Client: What are we starting from?
The target is a DUF503 domain-containing protein from Anaerolineaceae: MHIGILTFQLKLGDSHSLKSKRSQIKPFVNHMHKKFNISISEIDLLEVWDRSVIGCVIVGNEKRFLDSSLKKIYNYMQSTFLDIEFFDEKFEIW
The starting minibinder is: VSFLDYDEPPSPEDRRRYLAQARKADRINRLIRDFARRHGMSFEAARRSPEARAAIARILRED

The two are predicted to dock like this:
């Protein structure tokens, strides 16, 4: 059994407080968790008003499936959340 | 809407397996985050730590 890890940064174009960031991050994380049954959470830049680092973890039996799944997940979020800028993505399979 | 679901709908057995895998993924993500916080290091450094990797391996062996 293997794990897949996707980390990336996001930027919110018009967020001027931690409250504003959290009100936008929570629905995004909840949507992705519900949609794909994946573990997804904020992992860094917790005190930054308009940026965050997000970590995703998946588990499965085949490395190729995990790699393709993470890429599909990343493409989905880019095409679904058009007012969020996603960048600095890193994919790892163990 | 169902981008990953587009390829094929899961069987009842596959659905149970995917949910169990999702729970393991959540435990691993929390383990890494908690380890990082306790030791004042990044998520990346935490997941490379021998202690964290050993705990992750233990979770992966559970059925």
């Amino acid at each position: 059994m293997h794990i897949g890890i996707l980390t990336f940064q996001l930027k919110l174009g018009d967020s001027h407080s931690l409250k504003s960031k959290r009100s936008q991050i929570k629905p995004f994380v909840n949507h992705m968790h519900k949609k794909f049954n994946i573990s997804i959470s904020e992992i860094d830049l917790l005190e930054v008003w308009d940026r965050s680092v997000i970590g995703c973890v998946i588990v499965g039996n085949e490395k190729r499936f995990l790699d393709s799944s993470l890429k599909k997940i990343y493409n989905y979020m880019q095409s679904t959340f058009l007012d969020i800028e996603f960048f600095d993505e890193k994919f790892e399979i163990w | 809407v169902s981008f990953l679901d587009y390829d094929e709908p899961p069987s009842p057995e596959d659905r149970r397996r995917y949910l169990a895998q999702a729970r393991k993924a959540d435990r691993i993500n929390r383990l890494i985050r908690d380890f990082a916080r306790r030791h004042g290091m990044s998520f990346e450094a935490a997941r490379r730590s021998p202690e964290a990797r050993a705990a992750i391996a233990r979770i992966l062996r559970e059925d």

Consultant: The binder has an opening loop and three helices. Helix 1 lies across the target's strands around I3, S39 and V57. Helix 2 reaches target T7, I43 and E92, and helix 3 meets target M1 and W94. Every structure and outcome here is computed, and none has been checked by experiment.

Client: In helix 1, binder I28 rests against target I3 and V57. Is I28Y predicted to bind more poorly than the parent sequence, our best design so far?

Consultant: Yes, far more poorly. No reliable pose emerges, so there are no new contacts to describe. A bulky ring with a hydroxyl probably cannot fit this aliphatic patch.

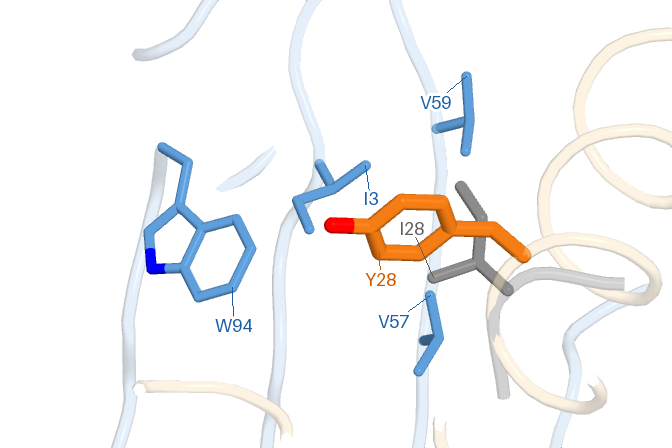
I28Y laid onto the parent's pose near target I3 and V57, with the old side chain gray, the new one orange and target residues blue. The close-ups each come from a single predicted structure, whose polar contacts are dashed; the text follows the consensus of the predictions, so the two can differ.

Client: Binder R33, in helix 1, hydrogen-bonds to target S41 and touches I43. If we make R33K, do we lose predicted affinity?

Consultant: No, it is about the same. Lysine keeps both interactions, so another long hydrogen-bond donor seems to serve. The parent stays.

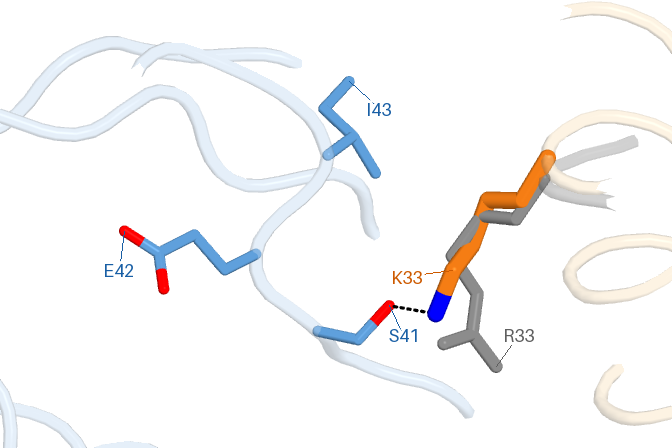
R33K beside target S41 and I43.

Client: Binder Y6, in the opening loop, has no steady contact, and L19, in helix 1, grazes target N37. Do Y6P and L19D together push predicted affinity up or down?

Consultant: Up, and both are carried forward. P6 only brushes target K35, while D19 hydrogen-bonds to N37. Giving that amide a polar partner may help, as may stiffening the loop, but this step cannot separate the two.

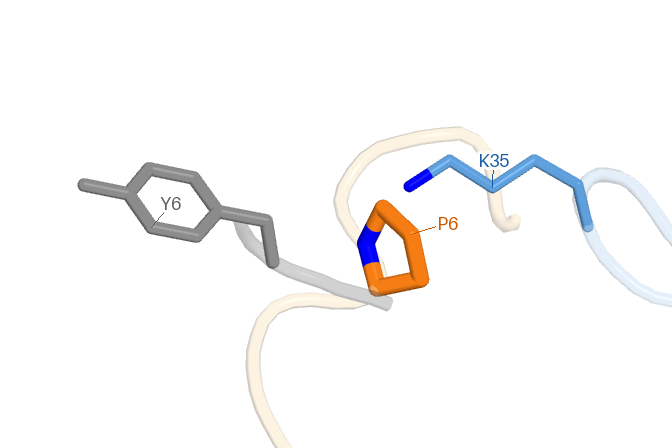
Y6P near target K35, with the old binder laid onto the new pose.

Client: Binder F3, in the loop, lies against target F36 and I38. Is F3A expected to increase affinity?

Consultant: No, little change is expected, and we keep the parent. Alanine hardly reaches target F36, suggesting that the ring contributes little at this stage.

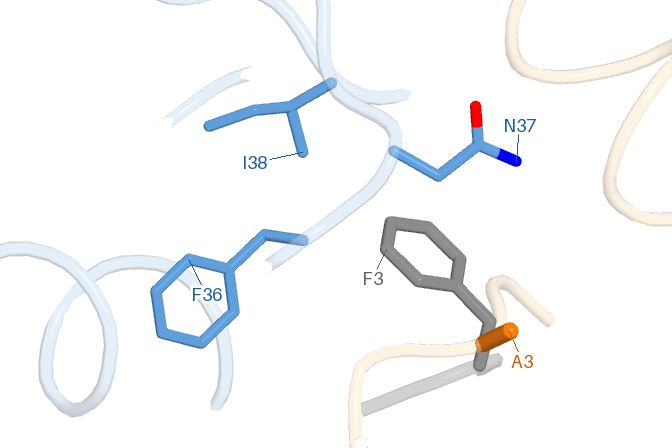
F3A near target F36 and I38.

Client: Binder A25, in helix 1, sits against target V57 and I58. How should A25E rank against the parent sequence in predicted binding?

Consultant: Far below it. Glutamate keeps those contacts and hydrogen-bonds to the backbone of target V59, but binder D19 loses its bond to target N37 and binder R48 its salt bridge to target E92. A longer, charged side chain in this greasy spot probably shifts the whole binder.

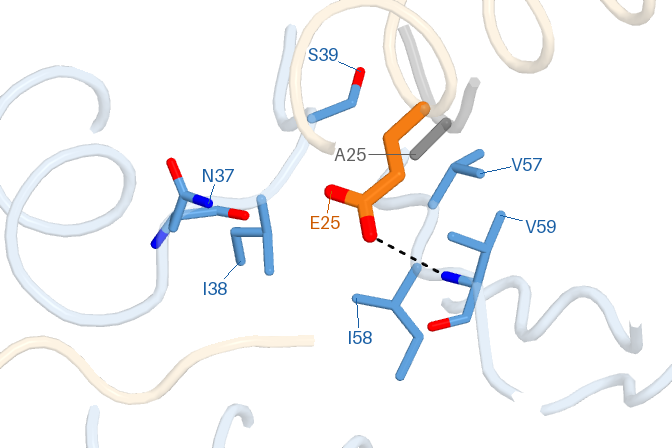
A25E beside target V57, I58 and V59.

Client: Suppose that same alanine against target V57 and I58 became glycine. Would A25G make a poorer binder in the model?

Consultant: No, about as good as before. Glycine only skims target S39, V57 and V59. Smallness seems to matter more here than the methyl's own contacts. The parent keeps A25.

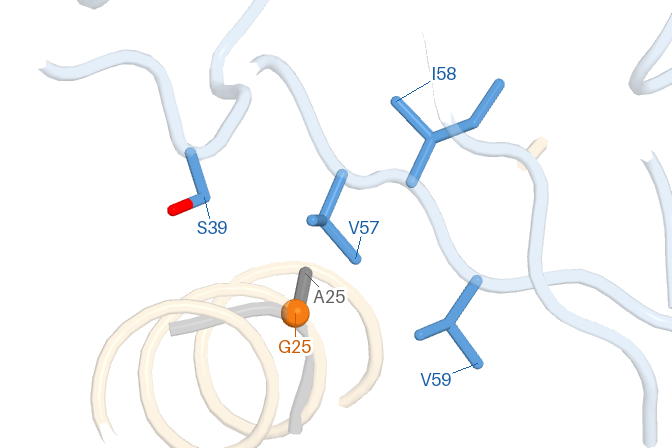
A25G near target S39, V57 and V59.

Client: A turn earlier, binder A22 touches target N37. Is A22Y with A25F, at the V57 and I58 contact, predicted to bind more poorly than the parent?

Consultant: Yes, by a wide margin, and the model finds no trustworthy pose. Two rings probably hold helix 1 off the target, although either alone could be responsible.

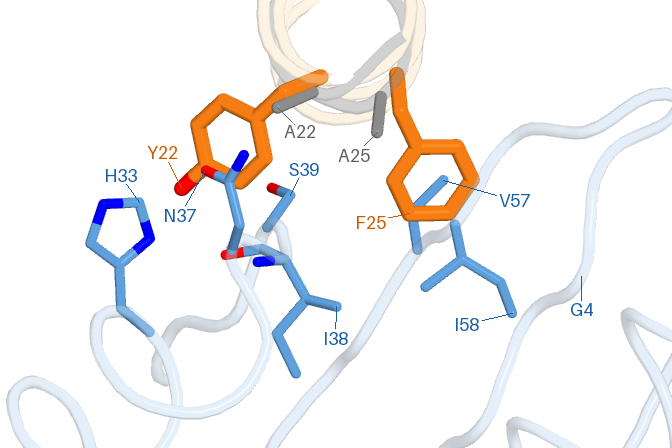
A22Y and A25F laid onto the parent's pose near target N37, V57 and I58.

Client: Binder N29, in helix 1, hydrogen-bonds to target S39 and touches V57. If we make N29M, do we lose predicted affinity?

Consultant: No, we gain it, and M29 joins the parent sequence. Methionine gives up the hydrogen bond but spreads over target S39, I40, G55, C56 and V57. Glycine has no side chain, so G55 plausibly leaves a hollow that a flexible, nonpolar chain can fill.

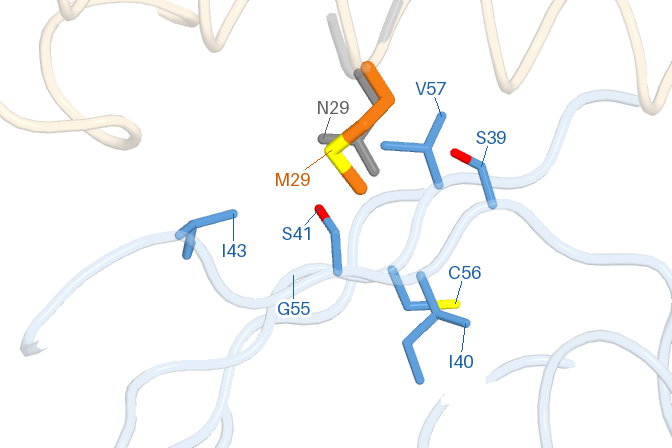
N29M among target S39, I40, G55, C56 and V57.

Client: Binder K24, in helix 1, touches target M1, and A25 still meets V57 and I58. Binder R47, in helix 2, touches target I5 and W94 and forms a salt bridge with E92. Which way do K24H, A25R and R47E move predicted affinity?

Consultant: Sharply down. H24 touches target M1 and V59, R25 turns toward target N37, I38 and S39, and E47 puts a negative charge beside target E92. Crowding at position 25 would fit the earlier steps, but repulsion may contribute too.

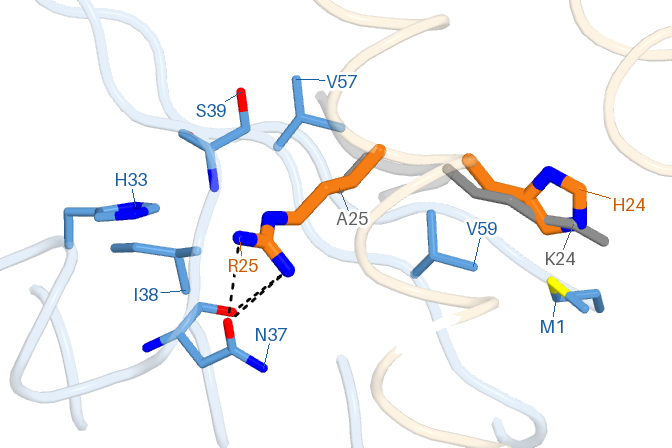
K24H and A25R near target M1, N37, S39 and V59.

Client: Binder S2, in the loop, grazes target K35 and F36. Binder F43, in helix 2, covers target T7 and I43, and binder L60, in helix 3, meets target M1, I3 and V59. Are S2T, F43Y and L60Y expected to increase affinity?

Consultant: No, a large decrease is expected. T2 touches target F65 and Y43 keeps both neighbours, while Y60 retains only target M1. Tyrosine may suit that aliphatic corner poorly, but no mutation is isolated.

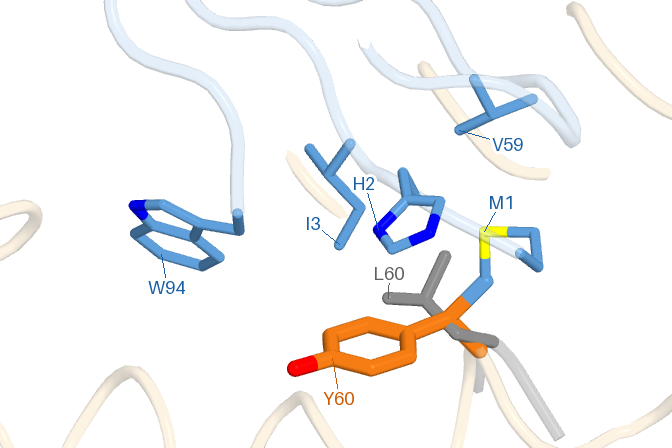
L60Y near target M1, I3 and V59.

Client: Binder F3 now has no steady contact, and R48, in helix 2, just reaches target E92. Where does F3Y with R48E rank in predicted binding?

Consultant: Level with the parent, which stays. Y3 settles against target F36, and E48 lies near the like charge of target E92. Either both effects are small or they cancel.

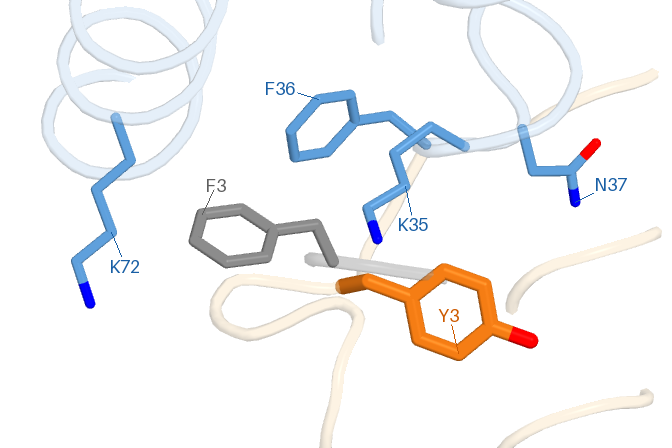
F3Y near target K35 and F36.

Client: Binder Q21, in helix 1, touches target V59, and F43 still covers target T7 and I43. With Q21M and F43Q, would the modelled binding be poorer?

Consultant: Yes. M21 adds target G60, but Q43 loses T7. Binder I28 also slips off target V57, and binder M29 off target I40. Losing the ring may loosen the fit, though Q21M could share the blame.

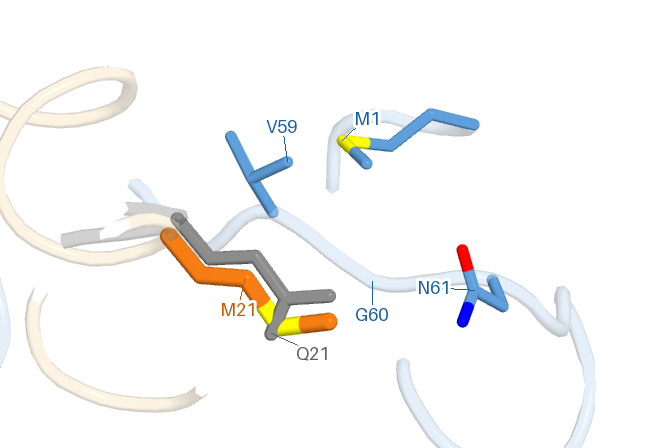
Q21M beside target V59 and G60.

Client: Binder R47 still meets target I5, E92 and W94, and binder I56, in helix 3, leans on W94. Is R47Q with I56V predicted to bind more poorly?

Consultant: No, comparably, so the parent stands. Q47 keeps target I5 and hydrogen-bonds to W94, and V56 still reaches W94. Binder R53 takes over the salt bridge with target E92, which may cover the loss.

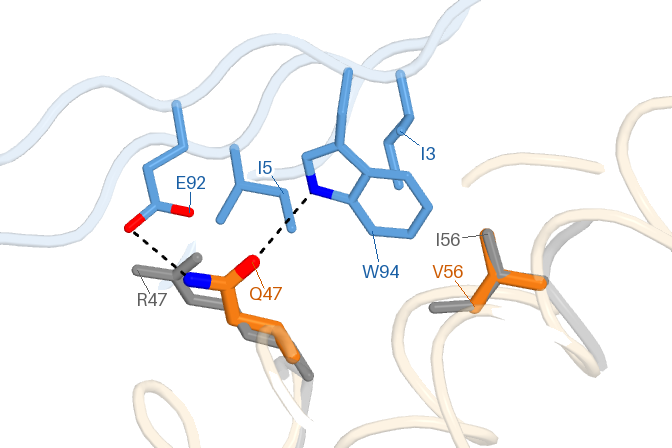
R47Q and I56V around target I5, E92 and W94.

Client: Binder D26, in helix 1, hydrogen-bonds to target S39, M29 spans target S39 to V57, and R47 pairs with target E92. Do D26H, M29S and R47K cost predicted affinity?

Consultant: No, it holds, and the parent is unchanged. H26 scarcely touches target S39, but S29 hydrogen-bonds to it, and K47 keeps the salt bridge. The contacts do not fully explain why losing methionine is tolerated, but it is evidently not essential in this combination.

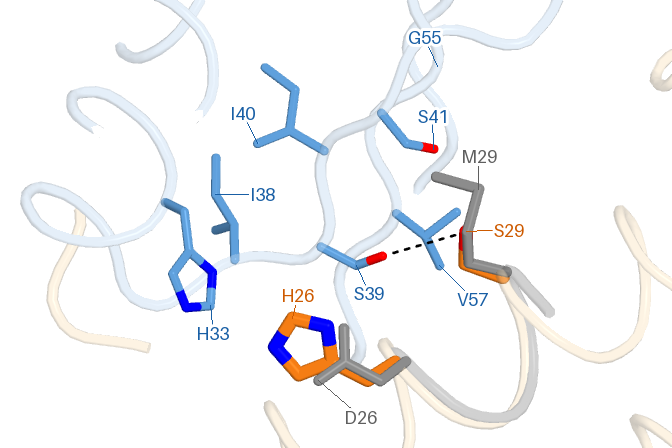
D26H and M29S near target S39 and V57.

Client: Binder V1, at the loop's tip, brushes target K34, K35 and F36. Does V1E push predicted affinity up or down?

Consultant: Neither, it seems, so V1 stays. Glutamate lies against target F65 instead, which suggests a mobile end that contributes little.

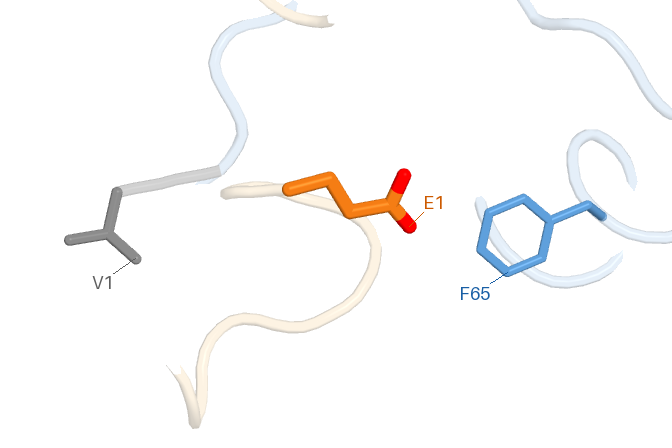
V1E near target F65, with the old binder laid onto the new pose.

Client: Binder S2 grazes target K35 and F36, Q21 touches target V59, and R47 meets target I5, E92 and W94. Are S2N, Q21N and R47A expected to increase affinity?

Consultant: Yes, an increase is expected, and all three are kept. N2 remains peripheral and N21 keeps target V59. A47 loses the salt bridge but touches target I5 and makes a backbone hydrogen bond to W94. Binder I32 gains target I5 and W94, while binder L60 leaves target I3 and V59. Removing arginine's bulk may let the binder settle closer around W94, though the credit cannot be assigned to one mutation.

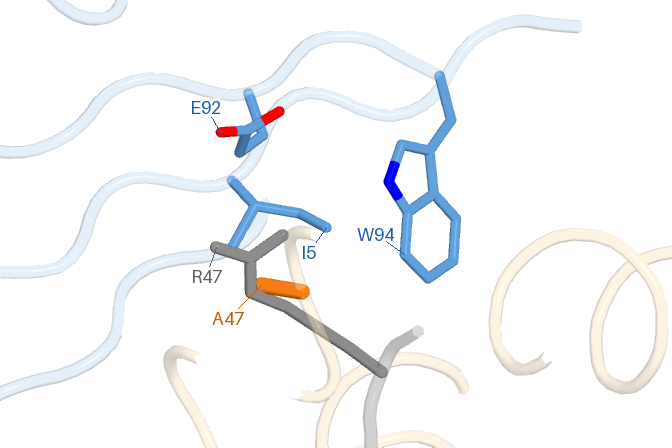
R47A beside target I5, E92 and W94.

Client: Which design is best overall?

Consultant: That one, carrying S2N, Y6P, L19D, Q21N, N29M and R47A. It is predicted to bind far better than the start, with a confidently modelled interface.
Its sequence is: VNFLDPDEPPSPEDRRRYDANARKADRIMRLIRDFARRHGMSFEAAARSPEARAAIARILRED

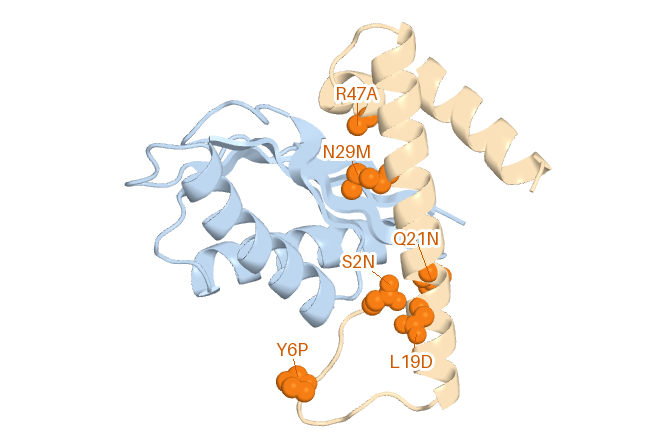
The final complex, with the target pale blue, the binder pale orange and side chains that differ from the start as orange spheres.

Client: So what does this target want from a binder?

Consultant: The predictions favor helix 1 lying close against the target's strands. That means alanine or glycine at binder position 25, aliphatic I28 against target I3 and V57, and preferably methionine at 29 over target G55. Polar partners line the edge: binder D19 for target N37, D26 for target S39, and arginine or lysine at 33 for target S41. Binder F43 covers target T7 and I43, while binder I32, A47 and I56 gather around target W94. A salt bridge from position 47 appears dispensable, and the loop's tip is tolerant.

The predictions argue most clearly against tyrosine at 28 and glutamate at 25. Other large residues at 25, tyrosine at 22 or 60, glutamate at 47 and replacements for F43 are also suspect, though they appear only in combinations.